# Mutating a minibinder against FN1487

The target is the UPF0735 ACT domain-containing protein FN1487, from Fusobacteriaceae.

Target sequence: MAFKKKDTENKEFYIVDKRILPKSIQNVIKVNDLILKTKMSKYSAIKKVGISRSTYYKYKDFIKPFYEGGEDRIYSLHLSLKDRVGILSDVLDVIAREKISILTVVQNMAVDGVAKSTILIKLSESMQKKVDKIISKIGKVEGIADIRITGSN

Starting binder sequence: GPPRRRLYVVWEDDVDEEAVARRASRRLGKPVRASRRKYFTMFEVELDESEEERIVEINSIIREEINAAVEAQ

Predicted structure:
Amino acid sequence: MAFKKKDTENKEFYIVDKRILPKSIQNVIKVNDLILKTKMSKYSAIKKVGISRSTYYKYKDFIKPFYEGGEDRIYSLHLSLKDRVGILSDVLDVIAREKISILTVVQNMAVDGVAKSTILIKLSESMQKKVDKIISKIGKVEGIADIRITGSN
Amino acid sequence: GPPRRRLYVVWEDDVDEEAVARRASRRLGKPVRASRRKYFTMFEVELDESEEERIVEINSIIREEINAAVEAQ
């Protein structure tokens, strides 16, 4: 067996039988399975399995189902929003309902009644395949003048 | 001239948001405001034009404090 050294921060994945993993890691898998199969919120799933939130968030991105392969990617949503209270919040709510992780939002001051916003999101491989549908759902929020998406890679 | 921006760092679950905001504010030397929403917690920082280069730094500091608060549970 060869040792691996991290020089470039690249992730390396191995396939293992989950039964040999520590119990804490097996429980992280249970949380992920509940979220995937039941549409339960992350908070509710963590409480149901009975692990700490710190344990879950420490490990959740290092464990994926074998058949879901691929890596999460960061995408930038570029929005032009009318300068009206609640539009950005409505957009973020749509994204969160789709179980998409929102990372960072930068919103510029409105110019000529339009505020440009950039939203960084993380999409799983399966969500990347549905990106057009996700954009369509976001675009239905009233007050969006323009929406574009770019990949961060 | 300072176009004003708002930076929001978003956390997808519960956290002691007051502790995060307090600690991040101290480290950054500027106010960090937390707001709890139905699906997430947001940490807001106002940026002037001279702070555009600090977006990565500010995001990192807030995320470090989030992680620390989550690990304390």

All structures and outcomes here come from computational prediction, not from measurement in an assay.

Round 1. The mutations R37->P and E71->R rank far lower than the starting design, which remains the reference, the best design so far. In the reference, binder loop residue R37 hydrogen-bonds to target S89, while E71, on the binder's second helix, only grazes target S54. The variant cannot be placed reliably on the target. Proline cannot make that hydrogen bond and restricts the backbone, so it may disturb the loop, but the charge reversal at position 71 could also contribute.

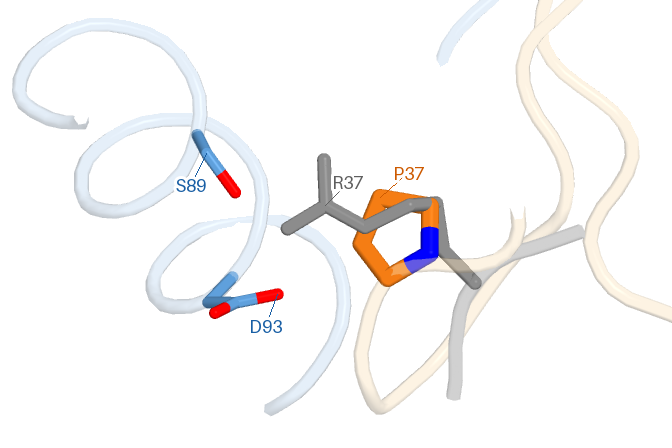
R37->P is shown with the old side chain in gray, the new one in orange, and target S89 and D93 in blue. Only one of the repeated predictions is pictured each time, with dashes for its possible hydrogen bonds; some don't hold up in repeat predictions, and the text doesn't count them.

Round 2. With R6->I and N59->E, predicted affinity increases, and the variant becomes the reference. Position 6, on the binder's first strand, keeps its backbone hydrogen bond with target Q107, and isoleucine adds nonpolar contact with target M109. On the second helix, E59 rests against target T104, to which asparagine makes a hydrogen bond. Packing against target L103 passes from binder R63 to binder V10. The added hydrophobic contact may explain the gain, although neither mutation is tested alone.

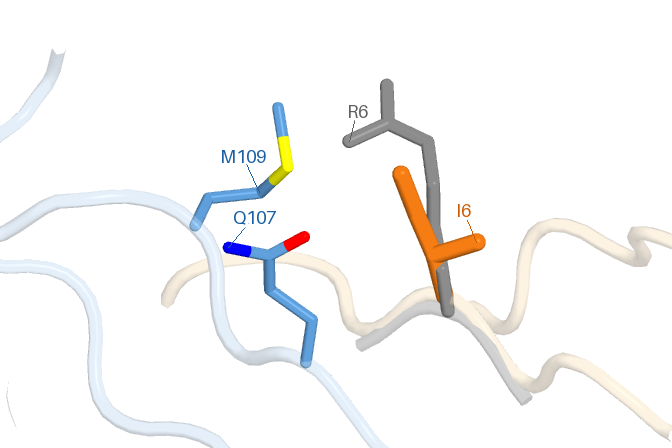
R6->I is shown beside target Q107 and M109.

Round 3. A variant carrying V10->L and F40->W ranks lower and is set aside. On the binder strand, L10 keeps valine's contact with target I102 and its backbone bond with target L103, but no longer packs against L103. In the binder loop, W40 touches target L92 and I102, as phenylalanine does, but misses A96. Binder R37 also loses its bonds to target S89 and D93. Both new side chains are larger and still hydrophobic, which suggests that shape matters more than bulk on this patch.

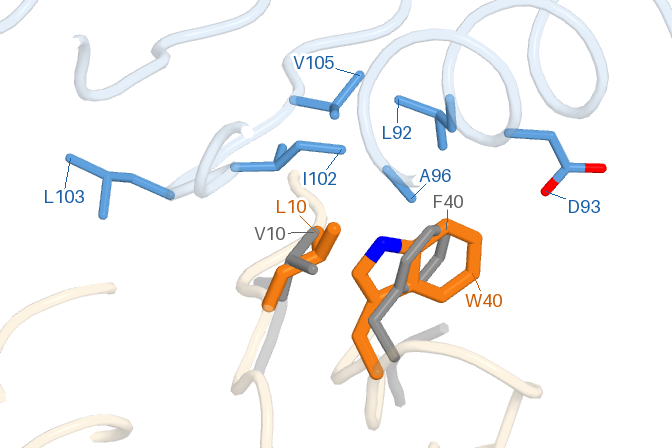
V10->L and F40->W appear among target L92, D93, A96, I102, L103 and V105.

Round 4. Predicted affinity decreases sharply with L7->W and V9->Y, so the reference stands. Binder L7 lightly brushes target V105 and V106, and binder V9 just reaches target L103. No dependable complex is predicted for the variant. Side chains alternate between the two faces of a strand, so these point away from the face bearing binder Y8 and V10. Large rings there may crowd the binder's own fold or its approach to the target.

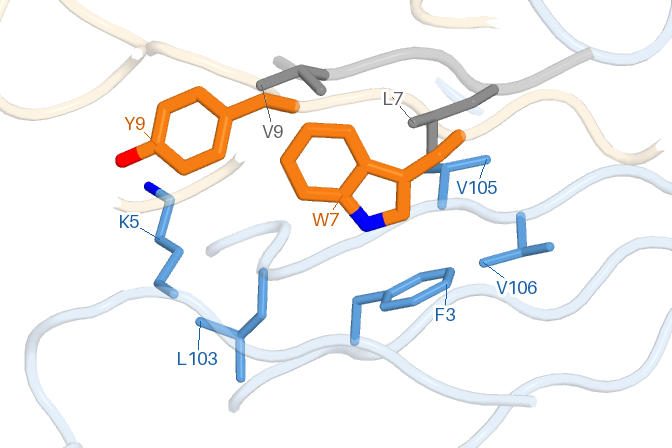
L7->W and V9->Y are drawn with target F3, K5, L103, V105 and V106.

Round 5. The pair R37->Y and E71->Q ranks lower and is not kept. Binder R37 offers a hydrogen bond to target S89 and a salt bridge to target D93, whereas the uncharged tyrosine finds no lasting partner. Binder position 71 has none before or after. Elsewhere, binder F40 loses target I102 and binder L7 gains target T104. The loss of arginine's polar contacts is a plausible cause, though the round does not isolate it.

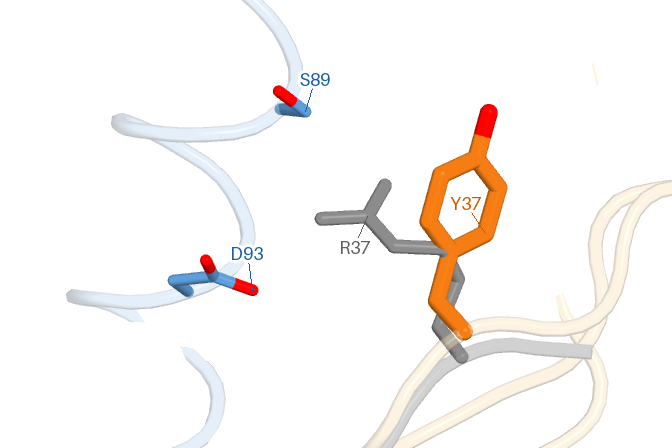
R37->Y is shown near target S89 and D93.

Round 6. Together, V10->A, E12->T, D13->P and F40->S greatly decrease predicted affinity, and all are discarded. In the reference, binder V10 and F40 between them cover target L92, A96, I102 and L103. Binder E12 forms a salt bridge with target K42, which binder D13 scarcely reaches. The variant's position on the target is uncertain, so its contacts cannot be read. Shrinking two hydrophobic side chains while stiffening a loop could be responsible, but the share of each mutation is unknown.

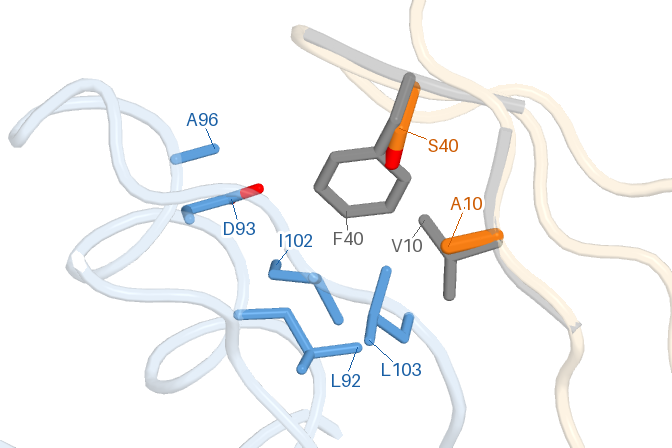
V10->A and F40->S, overlaid on the earlier design's pose, appear with target L92, D93, A96, I102 and L103.

Round 7. After I6->V and E12->L, the design ranks far lower, leaving the reference unchanged. Valine is a carbon smaller than the isoleucine that touches target M109, and leucine cannot reproduce the salt bridge from binder E12 to target K42. The prediction settles on no clear binding arrangement. A nonpolar residue may suit this loop position poorly, but the reference contacts alone do not explain so large a drop.

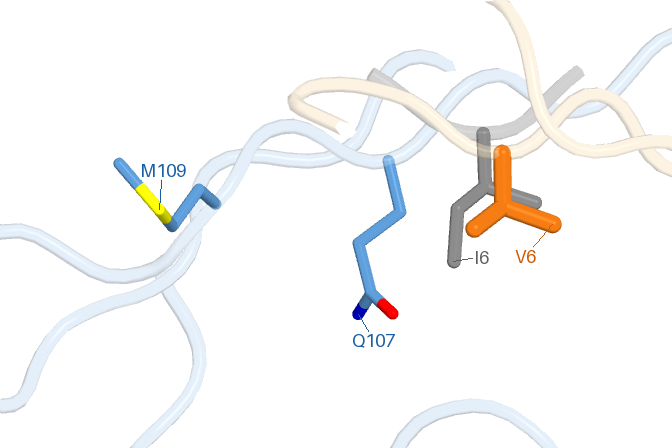
I6->V is drawn next to target Q107 and M109.

Round 8. The set R5->S, Y39->E, F40->S and R63->M leaves predicted affinity about the same, and the reference is retained. Binder S5 still touches target N108, but lacks arginine's hydrogen bond to it and its contact with target V106. Binder positions 39 and 40 let go of target L92, A96, R97 and I102, and binder position 63 loses its bond to the backbone of target L103. Meanwhile, binder E12 gains contact with target S101 and a bond to the backbone of target I102, and binder R37 bonds to the backbone of target S89. These gains may offset the losses. The result also shows that F40->S need not cause a drop like that of round 6.

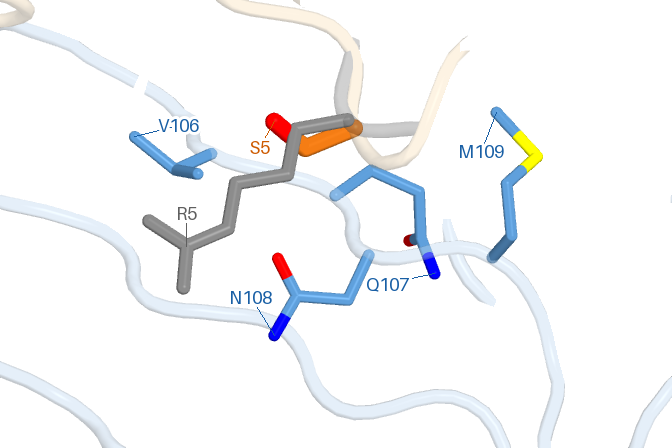
R5->S is shown with target V106, Q107, N108 and M109.

Round 9. Combining D13->L with I55->V gives a design that ranks far lower, and neither is carried forward. Binder D13 lies at the fringe of target K42, and binder I55, on the second helix, has no persistent target contact in this reference. The variant yields no trustworthy placement, a result that these sparse contacts do not explain.

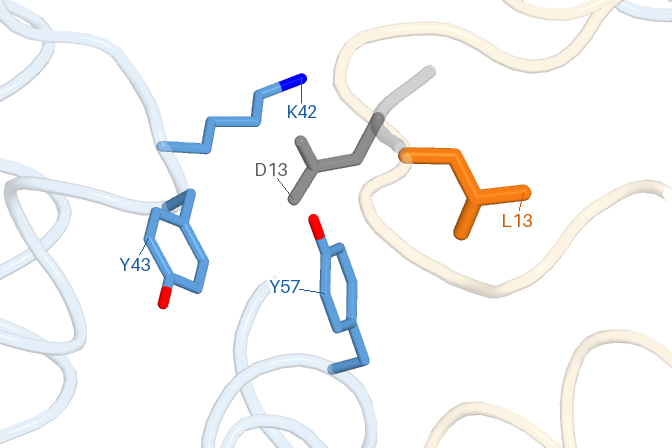
D13->L, overlaid on the earlier design's pose, appears with target K42, Y43 and Y57.

Round 10. With V10->P, D13->S, R37->K and I55->V, predicted affinity decreases steeply, and the reference holds. Binder V10 pairs its backbone with target L103 and packs against target I102 and L103, while binder R37 engages target S89 and D93. The variant's complex is too uncertain to interpret. Proline lacks an amide hydrogen and fits strands poorly, making it a reasonable suspect. However, this round shares I55->V and the loss of binder D13 with round 9, so those may matter too.

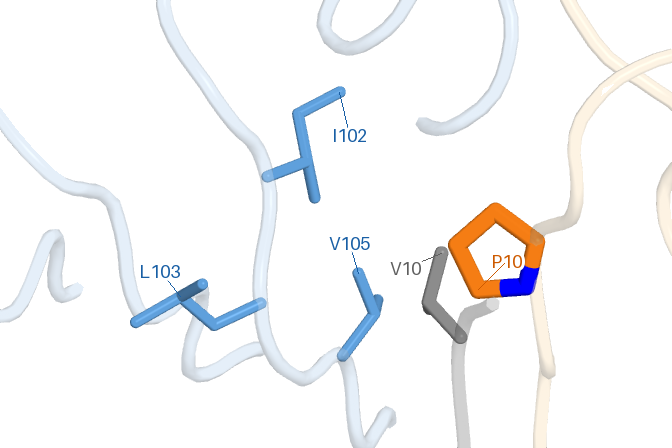
V10->P is shown beside target I102, L103 and V105.

Round 11. The mutations Y8->D, W11->L, E12->W and F40->R rank far lower and are dropped. In the reference, binder Y8 meets target V105 through both backbone and side chain, and binder F40 lies on target L92, A96 and I102. Binder E12 pairs with target K42, while binder W11 has no regular partner. No reliable binding mode emerges for the variant. Placing charges against two nonpolar sites is probably costly, although the other mutations cannot be excluded.

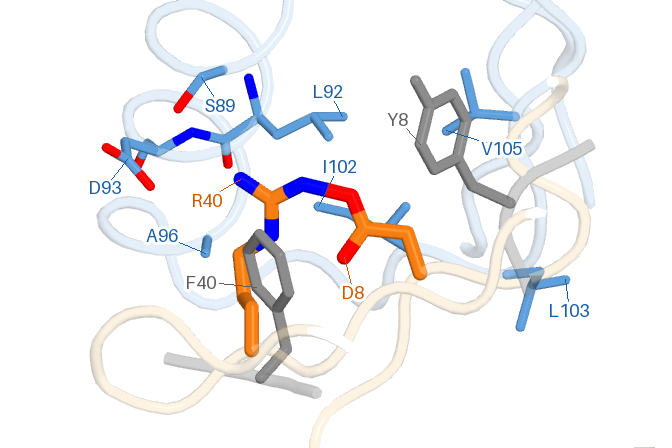
Y8->D and F40->R, overlaid on the earlier design's pose, appear with target residues including L92, A96, I102 and V105.

Round 12. A variant with R5->M and E12->Q ranks higher and becomes the reference. Binder M5 keeps the contact with target V106 but gives up target N108. Binder Q12 trades the salt bridge with target K42 for hydrogen bonds to the backbone of target I100 and I102, and packs against target S101 and I102. Glutamine's amide can both donate and accept hydrogen bonds, which may suit this exposed backbone. The binder also shifts: its F40 moves from target I102 toward D93, its E59 bonds to target T104, its V10 stops packing against target L103, and its R37 loses the bond to target S89. The gain therefore cannot be assigned to one mutation or contact.

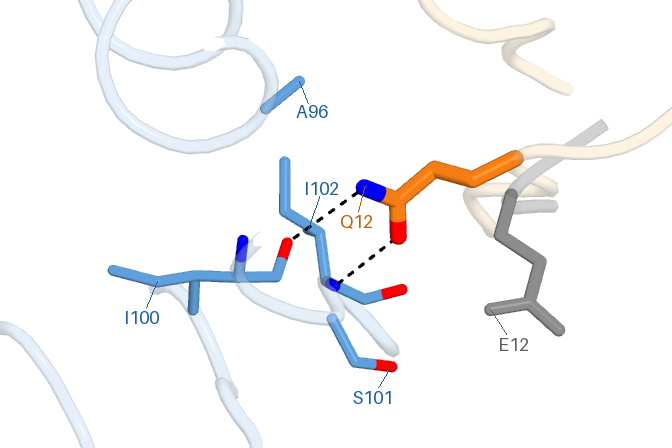
E12->Q is shown with target A96, I100, S101 and I102, with the old binder overlaid on the new pose.

Round 13. Predicted affinity increases with I6->R, V10->I, D13->G and K38->R, and all four pass into the reference. Binder I10 keeps valine's contacts and restores packing against target L103. Isoleucine retains the strand-favoring beta branch that leucine lacks, while adding a carbon, so it may fill this site better. Binder position 6 returns to arginine with its backbone bond to target Q107 intact, showing that isoleucine is not required there. Binder positions 13 and 38 make no sustained target contact before or after, and binder E59 loses its hydrogen bond to target T104. The contacts point to I10 without proving its role.

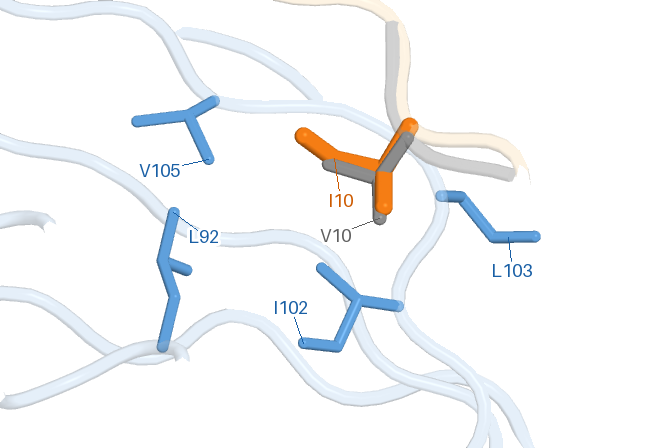
V10->I is drawn among target L92, I102, L103 and V105.

Round 14. Introducing R6->Y and Y8->S decreases predicted affinity, so the reference is kept. Both positions preserve their backbone bonds, to target Q107 and V105 respectively. Serine, however, cannot replace the ring of binder Y8, which lies against target L88 and V105. Binder I10 picks up contact with target V105, apparently without making up the difference. The missing ring is the likelier cause, though tyrosine at position 6 may contribute.

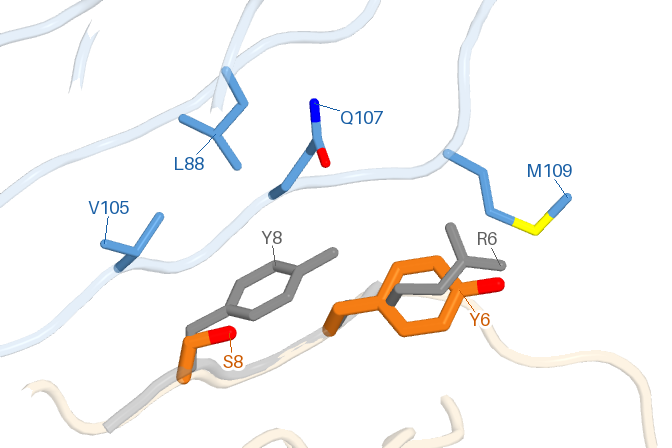
R6->Y and Y8->S appear with target L88, V105, Q107 and M109.

Round 15. With Y39->Q and R63->M, the design ranks far lower and is not adopted. Binder Q39 still touches target A96 and R97, but methionine cannot make the hydrogen bond from binder R63 to the backbone of target L103. Binder I10 also stops packing against that leucine, while binder M42 gains target L92. Reduced contact around target L103 may explain the drop. Yet round 8 tolerates R63->M along with the loss of Y39, so any need for these residues seems to depend on the rest of the design.

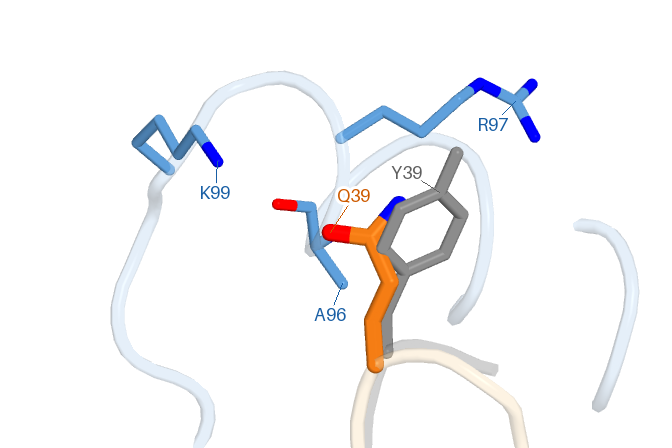
Y39->Q is shown with target A96, R97 and K99, with the old binder overlaid on the new pose.

Round 16. The mutations I10->T and E53->Q bring a large decrease in predicted affinity, and the reference stays. Binder T10 hydrogen-bonds to the backbone of target I102, but loses isoleucine's packing against target I102 and L103 and its backbone pairing with L103. Binder position 53 loses only glancing contact with target L34 and K48, and binder E59 regains its bond to target T104. Threonine is beta-branched but smaller and polar, which suggests that branching alone is not enough at position 10.

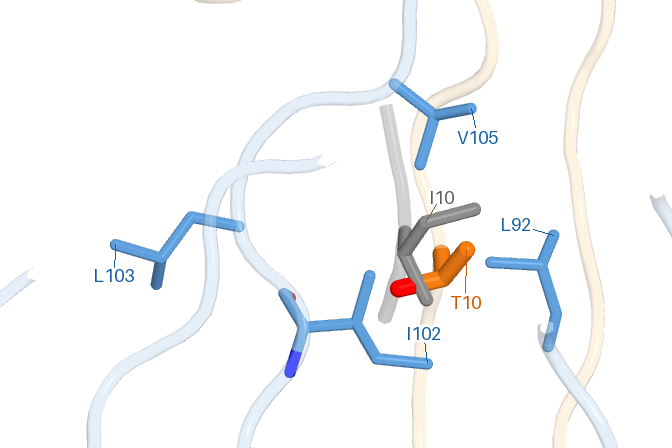
I10->T is drawn among target L92, I102, L103 and V105.

The best design overall comes from round 13. It ranks far higher than the start, has a confidently predicted interface, and carries R5->M, V10->I, E12->Q, D13->G, K38->R and N59->E.

Final binder sequence: GPPRMRLYVIWQGDVDEEAVARRASRRLGKPVRASRRRYFTMFEVELDESEEERIVEIESIIREEINAAVEAQ

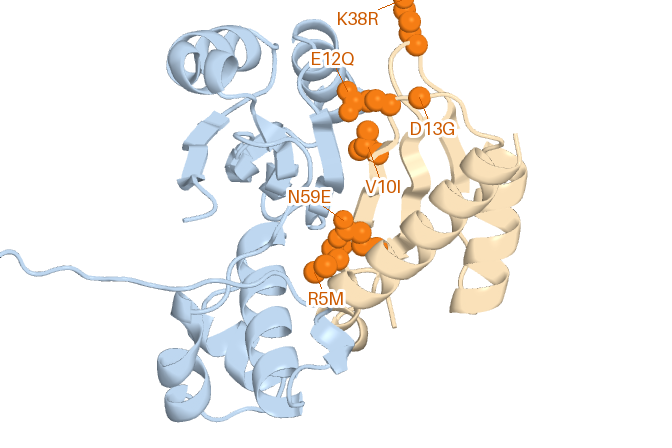
The whole final complex is shown with the target in pale blue, the binder in pale orange, and side chains that differ from the start as orange spheres.

The predictions favor a binder strand that pairs with the target's strand, with binder positions 4, 6, 8 and 10 making backbone bonds to target M109, Q107, V105 and L103. Along it, they favor a large ring at position 8 over target L88 and V105, and a nonpolar, beta-branched residue at position 10, such as isoleucine, against target I102 and L103. Methionine at position 5 fits against target V106, and glutamine at position 12 reaches the backbone of target I100 and I102. Position 6 accepts either arginine or isoleucine.

Two binder regions flank this strand in the best design. In the loop, Y39 and F40 cover target L92, A96 and R97. On the second helix, E52 and E59 form salt bridges with target K48 and K37, I55 and V56 meet target V106 and D33, and R63 bonds to the backbone of target L103. The predictions mostly favor keeping the loop aromatics and R63, although one variant does without them at no clear cost.

They disfavor proline or a small or polar residue at binder position 10, a small or charged residue at 8, bulky rings at 7 and 9, and hydrophobic residues at 12. Because every round combines mutations, each of these preferences remains an inference.